# Binding an arginine-rich loop and its neighboring strand

An arginine-rich loop poses a mixed chemical problem: its side chains have charged tips and partly nonpolar stems, and its backbone needs hydrogen-bond partners once water is displaced. Such a loop lay beside a strand bearing acidic and aromatic groups on this target, DNA-directed RNA polymerase subunit epsilon from Lactococcus lactis subsp. lactis. All structures and effects on binding here were computed, so they are plausible estimates rather than measurements.

Target sequence: MIFKVFYQKDNTRSPRRETTEALYLDLDVATKEEGVILARELLAKNTAYHVEFIDSLSDESVEYEKETGVFEITSF

Starting antibody Fv: VH: EVQLVQSGAEVKKPGESLKISCKGSGYIDSRVRFGWVRQMPGKGLEWMGLIFLGDSHAEYSPSFQGQVTISADKSITTAYLQWSSLKASDTAMYYCARPADDTDNAFGSWGQGTLVTVSS VL: DIVMTQTPLSSPVTLGQPASISCRSSQSLDDDDLPTGLSWLQQRPGQPPRLLIYEVSNRASGVPDRFSGSGAGTDFTLKISRVEAEDVGVYYCMQSEYIPRTFGGGTKVEIK

Folding the sequences together gives this model.
């Protein structure tokens, strides 16, 4: 499953849309709920980001993200 | 125009549980946040925390961490504030709020409030 | 946590006269790249809070132009150029620059 993670690099400031960044994870999980838990664990262990929310992407949504030229899987 | 409608006033005894709600009207995307604010009788406003509706991720002010539970039901655009065991000091007005359309750093829509009274 | 200190605690004002409310933060709220996350709320008697001003000086939709905000760093001001009867209530500043968000203690505006 592909997950889009919305986050702030600076974890001391209140979140703003202007500083919100996204990254993409490819996780081998059976459900969205399992993927969200795993994604938050991975980001907490590997980054100091303030993780806001996490969205699971359908195959159609993944194709849309690729068309924008910003889609790149992050590995840890 | 987004409206926030809160559940009705509550009269409870110490030790009882309680869950109050805040329902958003209109179309709301997964990025929408609902905040909770406490106002004790005759006192000012206190930030309690927020929830992201899309994945039910809650964040708490340190003063409220472990004291309350913030949750959501995305399918009905509703946020909840919950106590497992009420104390008399939980007597207050509770407001929900969401960010303004023009900015994420201000709260432009407010619920009507839910008065919670906890007394023997 | 950032402490927001409001003065005065109470501001009795004659109708048609100006009112000025001060809000001071325990540390600078300046942001090098973005507008400062400082807002003003109005709470009329028996009502929920209402957003008046966001990002220091921007009036929210439907807010009369007699309300204005200013400031930078640690010092912020809400002004009401000519107080009307409907302006009675408690005014709060709120910072949304740093986690956690915090409010000032409030300033009661009343007609004398």
């Amino acid at each position: 499953m592909i997950f889009k993670v919305f986050y702030q690099k600076d974890n001391t400031r209140s979140p703003r849309r202007e500083t919100t960044e996204a990254l993409y994870l490819d996780l081998d999980v059976a459900t969205k709920e399992e993927g969200v838990i795993l994604a938050r664990e991975l980001l907490a262990k590997n980054t100091a980001y303030h993780v806001e929310f996490i969205d699971s992407l359908s195959d159609e949504s993944v194709e849309y993200e690729k068309e924008t030229g910003v889609f790149e899987i992050t590995s840890f | 125009e987004v409206q926030l409608v809160q559940s009705g006033a509550e009269v409870k005894k110490p030790g009882e549980s309680l869950k109050i709600s805040c329902k958003g009207s209109g179309y709301i995307d997964s990025r929408v946040r609902f905040g909770w604010v406490r106002q004790m009788p005759g006192k000012g406003l206190e930030w309690m925390g927020l929830i992201f509706l899309g994945d039910s991720h809650a964040e708490y002010s340190p003063s409220f961490q472990g004291q309350v539970t913030i949750s959501a039901d995305k399918s009905i655009t509703t946020a909840y504030l919950q106590w497992s065991s009420l104390k008399a000091s939980d007597t207050a007005m509770y407001y929900c709020a969401r960010p303004a359309d023009d900015t994420d750093n201000a709260f432009g829509s407010w619920g009507q409030g839910t008065l919670v009274t906890v007394s023997s | 946590d950032i402490v927001m200190t409001q003065t005065p605690l109470s501001s009795p004002v004659t109708l048609g006269q100006p009112a000025s409310i001060s809000c001071r933060s325990s540390q600078s709220l300046d942001d090098d790249d973005l507008p400062t996350g400082l807002s003003w709320l109005q709470q009329r008697p028996g009502q929920p809070p209402r957003l008046l001003i966001y990002e220091v000086s921007n009036r929210a939709s439907g807010v009369p132009d007699r309300f204005s905000g200013s400031g930078a760093g640690t010092d912020f001001t809400l002004k009401i150029s000519r107080v009307e009867a409907e302006d009675v209530g408690v005014y709060y500043c709120m910072q949304s620059e740093y986690i956690p968000r915090t409010f000032g203690g409030g300033t009661k505006v009343e007609i004398k």

Numbering is sequential along each chain. Binder residues carry VH or VL, and all others belong to the target.

Initially, VL Asp31 and VL Glu97 formed salt bridges with the loop's Arg13 and Arg16. Along the strand, VH Phe52 rested against Glu52 and Phe53, while VH Asp55 paired with Arg40 on a nearby helix. Each step modified the best design so far.

## Step 1: VH Arg31Tyr and VL Ile99Leu

With VH Arg31Tyr and VL Ile99Leu in place, the binder roughly matched the starting design in predicted binding, and neither was kept. The tyrosine retained contact with Phe53 and added hydrogen bonds to Thr20 and Glu52. The leucine reached Pro15 but lost isoleucine's backbone hydrogen bond to Thr12. A gain and a loss may have cancelled, or both mattered little.

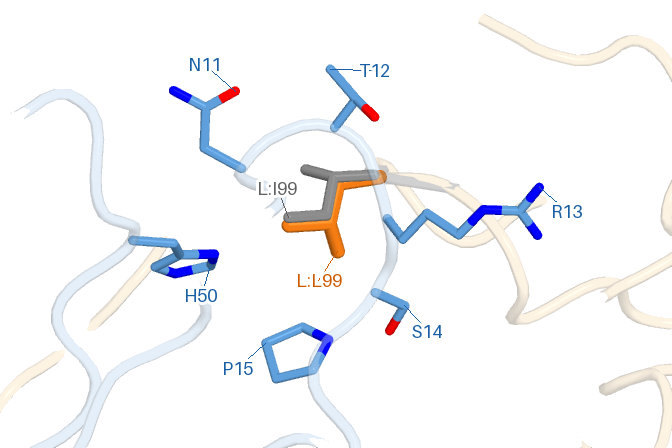
VL Ile99Leu, with the old side chain gray, the new one orange, and target residues including Thr12, Ser14 and Pro15 blue. Only one of the repeated predictions is pictured each time, with dashes for its possible hydrogen bonds; the text follows the consensus of the predictions, so the two can differ.

## Step 2: VH Phe52Tyr, VL Asp32Pro and VL Ile99Met

For VH Phe52Tyr, VL Asp32Pro and VL Ile99Met, the computed consequence was improved binding, and all three were carried forward. Tyrosine preserved the ring's contacts with Glu52 and Phe53 and added a hydrogen bond to Glu52. Proline grazed Arg13 where aspartate had lacked a steady partner, and methionine traded contacts much as leucine had. Pairing a hydroxyl with a carboxylate plausibly helped, although its contribution was not isolated.

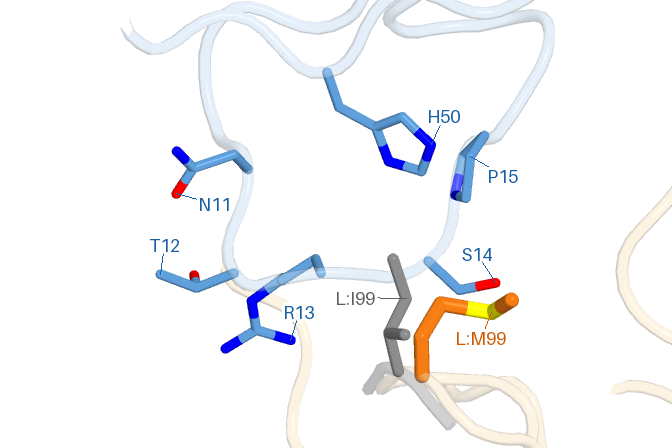
VL Ile99Met beside target Thr12, Arg13, Ser14 and Pro15.

## Step 3: VH Ser30Gly and VL Gly37Ala

For VH Ser30Gly and VL Gly37Ala, the predicted verdict was slightly favorable, and both were kept. Before and after, these positions only brushed Phe53 and Arg16, respectively. Elsewhere, VL Glu55 gained a salt bridge to Arg16. Since glycine affects backbone freedom, the benefit may have come indirectly through loop shape.

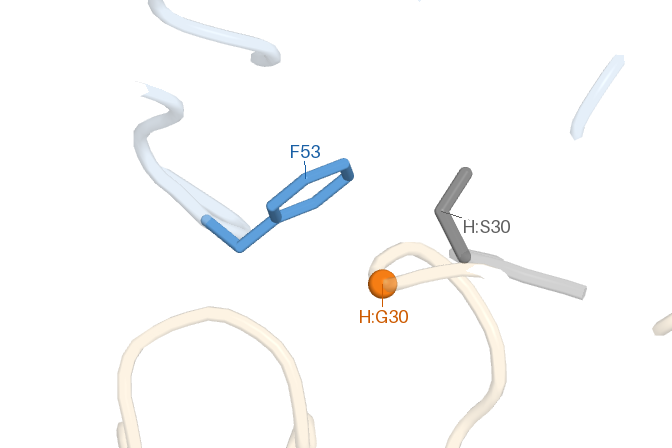
VH Ser30Gly near target Phe53.

## Step 4: VH Tyr52Phe, VL Leu34Gly and VL Glu97Asp

According to the prediction, VH Tyr52Phe, VL Leu34Gly and VL Glu97Asp made the binder far worse at holding the target, and they were discarded. Phenylalanine lost the hydrogen bond to Glu52 and the contact with Phe53, while glycine gave up leucine's fit against Arg16 and Glu18. The shorter acid retained its salt bridges to Arg13 and Arg16, making the other replacements likelier causes.

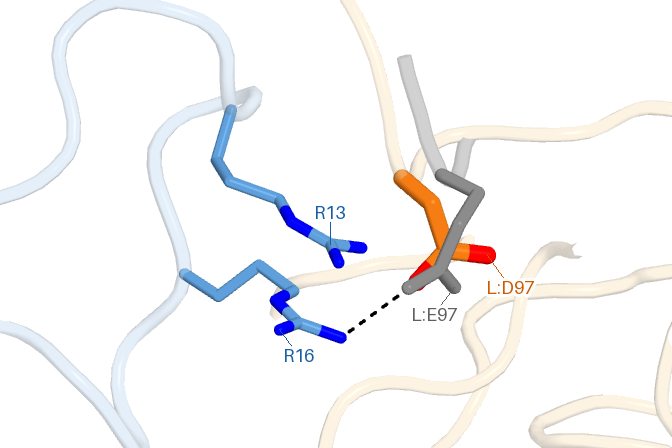
VL Glu97Asp with target Arg13 and Arg16.

## Step 5: VH Gly30Val, VH Tyr52Val and VL Leu34Asp

Given VH Gly30Val, VH Tyr52Val and VL Leu34Asp, the variant was expected to fall far short of the best design so far, and was dropped. VH Val30 leaned on Phe53, but VH Val52 scarcely reached the residues that tyrosine had covered. VL Asp34 still touched Arg16 but brought negative charge near Glu18. Lost ring contact and repulsion could both have contributed.

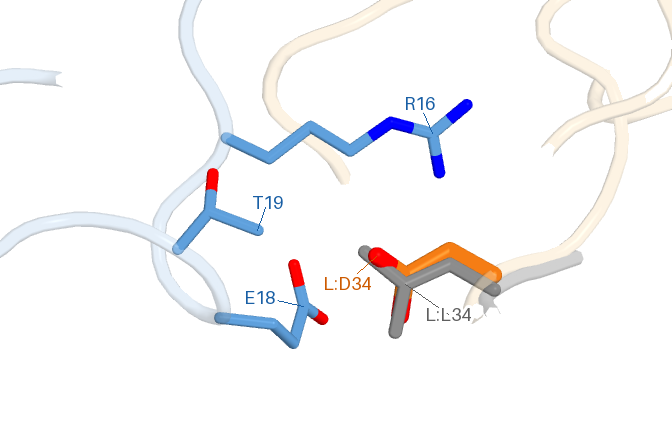
VL Leu34Asp near target Arg16, Glu18 and Thr19.

## Step 6: VL Asp30Gln and VL Tyr98Asn

With VL Asp30Gln and VL Tyr98Asn in place, modelled binding about matched the best design so far, which stayed unchanged. Both positions lost their hydrogen bonds to Arg13, although asparagine preserved the backbone bond to Ser14. These particular Arg13 contacts appeared dispensable, perhaps offset by a new backbone bond between VL Met99 and Thr12.

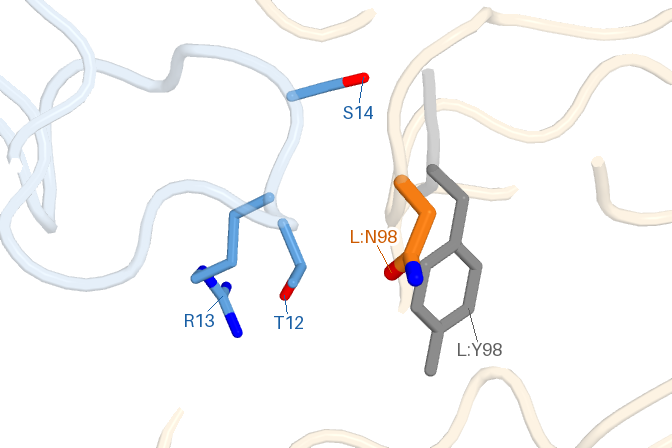
VL Tyr98Asn beside target Thr12, Arg13 and Ser14.

## Step 7: VH Arg33Met, VH Glu59Leu and VL Ser96Leu

The predicted consequence of VH Arg33Met, VH Glu59Leu and VL Ser96Leu was weaker binding, and none was kept. Methionine lost only a glancing contact with Pro15, and VL Leu96 maintained the backbone bond to Ser14. VH Leu59 could not reproduce glutamate's hydrogen bond to His50, a plausible but unisolated cause.

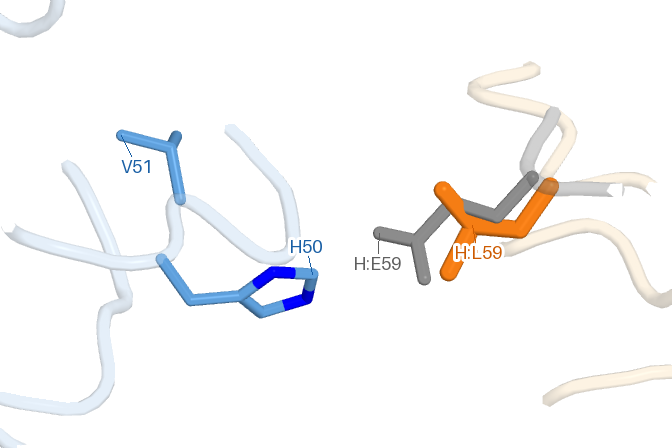
VH Glu59Leu with target His50 and Val51.

## Step 8: VH Asp101Glu and VL Asp31Glu

For VH Asp101Glu and VL Asp31Glu, the computed verdict was neutral, and both aspartates stayed. Each replacement lengthened an acid by one carbon. VH Glu101 lost a backbone hydrogen bond to Arg17, while VL Glu31 kept the Arg16 salt bridge but merely lay against Arg13. The extra reach brought no evident advantage.

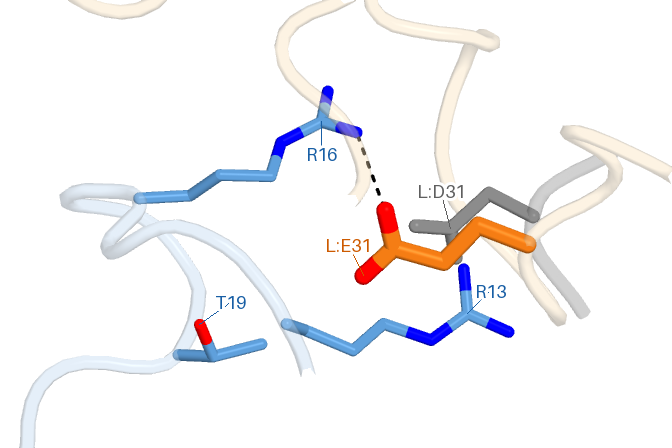
VL Asp31Glu near target Arg13, Arg16 and Thr19.

## Step 9: VL Asp30Tyr and VL Tyr98Thr

According to the prediction, VL Asp30Tyr and VL Tyr98Thr made the binder no better or worse at holding the target, and neither was adopted. VL Tyr30 lost the backbone bond to Arg13, and threonine only skimmed the loop that the ring had engaged. VH Tyr52 also lost its hydrogen bond to Glu52, suggesting that this bond alone was not decisive.

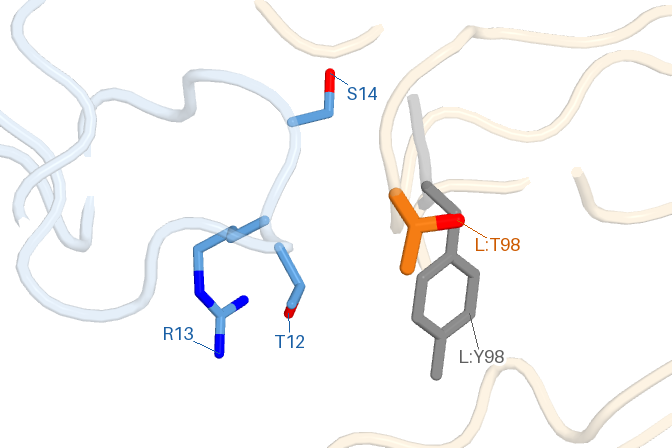
VL Tyr98Thr beside target Thr12, Arg13 and Ser14.

## Step 10: VL Tyr98Phe and VL Arg101Trp

Given VL Tyr98Phe and VL Arg101Trp, the variant was expected to slightly surpass the best design so far, and took its place. Phenylalanine gave up the hydrogen bond to Arg13 but lay against both Thr12 and Arg13. Tryptophan hydrogen-bonded to Ser14, which arginine had hardly reached. Removing positive charge near a positive loop may also have helped.

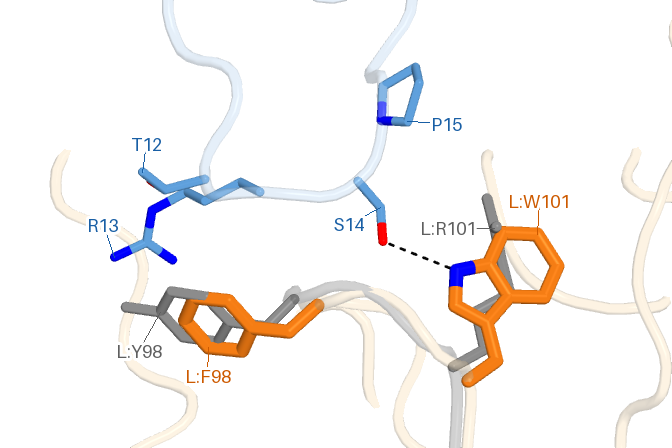
VL Tyr98Phe and VL Arg101Trp with target Thr12 through Pro15.

## Step 11: VH Arg31Tyr and VL Phe98Tyr

With VH Arg31Tyr and VL Phe98Tyr in place, predicted binding roughly matched the best design so far, and neither was retained. VH Tyr31 removed a like charge near Arg17 and hydrogen-bonded to Thr20, Glu52 and the Arg17 backbone. VL Tyr98 regained its bond to Arg13. Such bonds replace bonds to water, which may explain the lack of benefit.

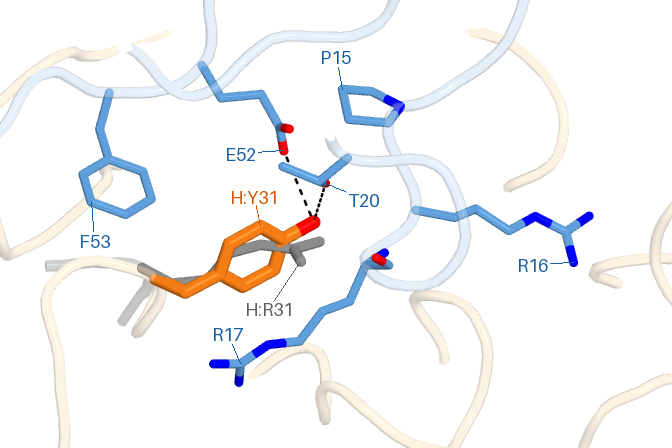
VH Arg31Tyr among target Arg17, Thr20, Glu52 and Phe53.

## Step 12: VH Asp55Ile, VL Pro35Tyr and VL Ala37Gln

The modelled consequence of VH Asp55Ile, VL Pro35Tyr and VL Ala37Gln was much weaker binding, and all were discarded. Isoleucine lay along the strand but lost aspartate's salt bridge to Arg40 and hydrogen bond to the Ile54 backbone. VH Tyr52 shifted from Glu52 and Phe53 toward His50 and Pro15. VL Tyr35 kept the backbone bond to Arg16, and glutamine touched that arginine more fully. Losing a polar anchor may have displaced the binder, though the bulkier VL residues could have contributed.

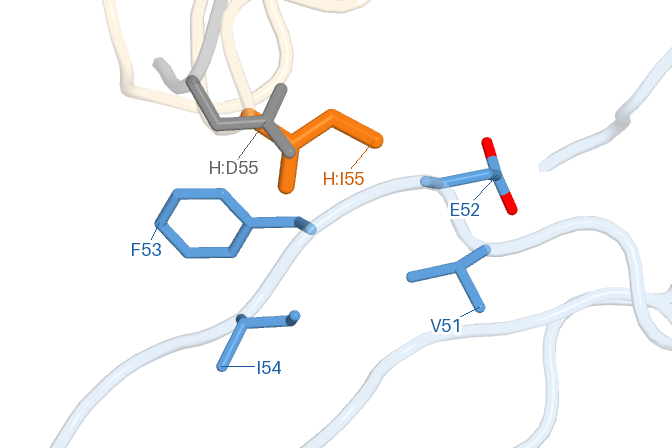
VH Asp55Ile beside target Val51 through Ile54, with the old binder laid onto the new pose.

## Step 13: VH Gly30Ser, VH Arg31Tyr and VL Trp101Tyr

For VH Gly30Ser, VH Arg31Tyr and VL Trp101Tyr, the predicted verdict was neutral, and none advanced. Serine made fuller contact with Phe53, and VH Tyr31 added contacts with Phe6 and Thr20. VL Tyr101 lost tryptophan's hydrogen bond to Ser14, so small gains and losses possibly balanced.

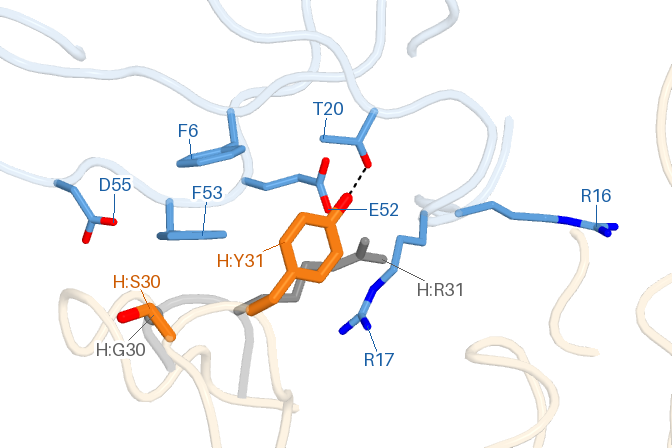
VH Arg31Tyr and VH Gly30Ser near target Phe6, Arg17, Thr20 and Phe53.

## Step 14: VH Asn105Thr and VL Asp31Phe

According to the prediction, VH Asn105Thr and VL Asp31Phe left the hold on the target about the same, and neither was kept. Threonine lost asparagine's hydrogen bond to the Pro15 backbone. Phenylalanine exchanged salt bridges for close contact with Arg13 and Arg16. Aromatic rings can interact favorably with arginine, which may have compensated.

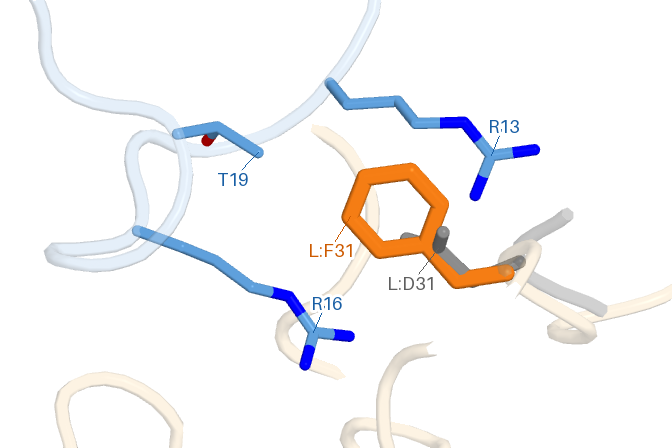
VL Asp31Phe with target Arg13, Arg16 and Thr19.

## Step 15: VH Asp104Met and VL Asp31Glu

Given VH Asp104Met and VL Asp31Glu, the variant was expected to about equal the best design so far, and did not replace it. Methionine stayed against Arg16, shedding both the salt bridge and the like charge near Glu18, perhaps an even trade. Glutamate again bridged to Arg16 while only touching Arg13.

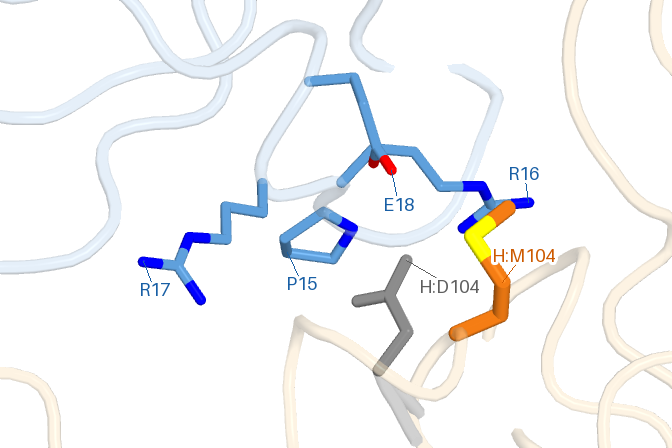
VH Asp104Met near target Arg16, Arg17 and Glu18.

## Step 16: VH Asn105Phe and VL Asp31Tyr

With VH Asn105Phe and VL Asp31Tyr in place, the binder was predicted to underperform the best design so far, and was set aside. Phenylalanine pressed against Ser14, Pro15 and Arg16 without asparagine's hydrogen bond, and tyrosine replaced the salt bridges to Arg13 and Arg16 with ring contacts. Step 14 had tolerated similar losses, so added bulk against the loop was a possible cause.

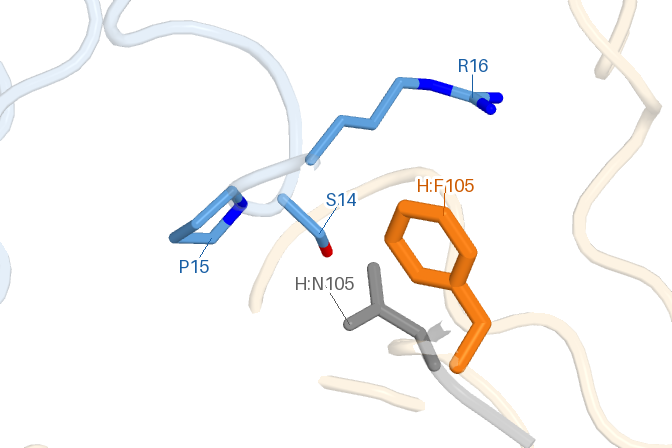
VH Asn105Phe beside target Ser14, Pro15 and Arg16.

## Step 17: VH Tyr52His and VH Asp101His

The computed consequence of VH Tyr52His and VH Asp101His was weaker binding, and both were dropped. The smaller ring of VH His52 touched Glu52 but lost the hydrogen bond and the Phe53 contact. VH His101 offered Arg17 a hydrogen bond in place of a salt bridge. Either change could have been responsible.

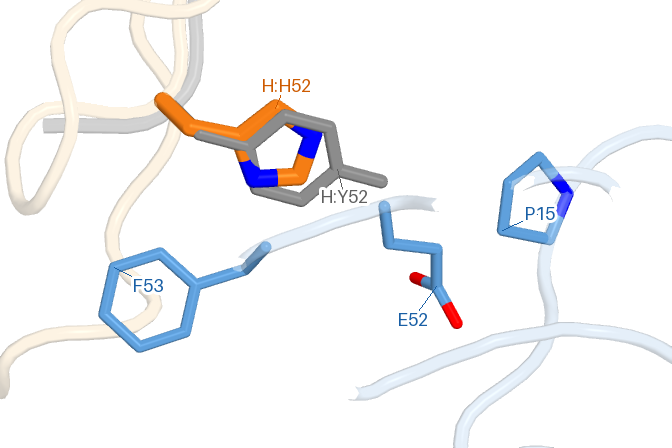
VH Tyr52His with target Pro15, Glu52 and Phe53.

## Step 18: VH Arg31Tyr, VL Pro32Asp and VL Met99Thr

For VH Arg31Tyr, VL Pro32Asp and VL Met99Thr, the predicted verdict was neutral, and none was adopted. Tyrosine again bonded to Thr20 and Glu52, aspartate lost proline's faint Arg13 contact, and threonine hydrogen-bonded to Ser14, which methionine had only grazed. VH Asp101 lost its Arg17 salt bridge, possibly offsetting the additions.

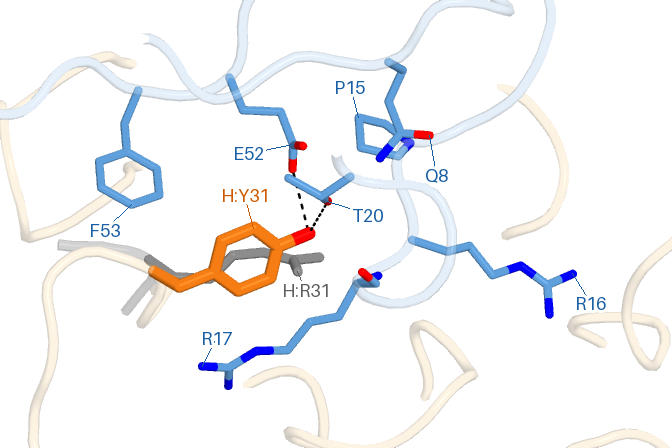
VH Arg31Tyr near target Arg17, Thr20, Glu52 and Phe53.

## The resulting design and what the target wanted

The best design overall came from step 10 and was predicted to bind far better than the start, with a confidently modelled interface. It carried VH Ser30Gly, VH Phe52Tyr, VL Asp32Pro, VL Gly37Ala, VL Tyr98Phe, VL Ile99Met and VL Arg101Trp.

Final sequence: VH: EVQLVQSGAEVKKPGESLKISCKGSGYIDGRVRFGWVRQMPGKGLEWMGLIYLGDSHAEYSPSFQGQVTISADKSITTAYLQWSSLKASDTAMYYCARPADDTDNAFGSWGQGTLVTVSS VL: DIVMTQTPLSSPVTLGQPASISCRSSQSLDDPDLPTALSWLQQRPGQPPRLLIYEVSNRASGVPDRFSGSGAGTDFTLKISRVEAEDVGVYYCMQSEFMPWTFGGGTKVEIK

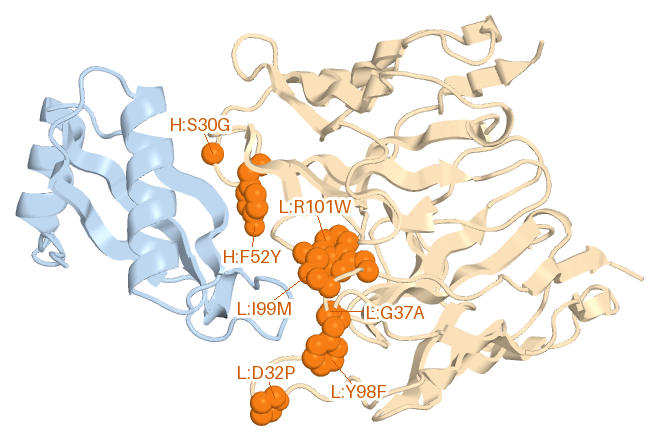
The final complex, with the target pale blue, the binder pale orange, and side chains that differ from the start as orange spheres.

Because replacements came in groups, each positional preference remained an inference. Along the strand and helix, the predictions favored VH Tyr52 against Glu52 and Phe53, supported by the acids VH Asp55 at Arg40 and VH Glu59 at His50. At the loop, they favored nonpolar VL Leu34 across Arg16 and Glu18, with acids such as VL Glu97 and VH Asp101 facing the arginines. The aromatic pair VL Phe98 and VL Trp101 offered a slight further advantage.

Several alternatives were tolerated at VL positions 30, 31 and 98, and the extra contacts of VH Tyr31 never accompanied a clear gain. The predictions disfavored combinations that shrank VH Tyr52, replaced VL Leu34 with glycine or an acid, made VH position 55 or 59 nonpolar, or put a bulky ring at VH position 105.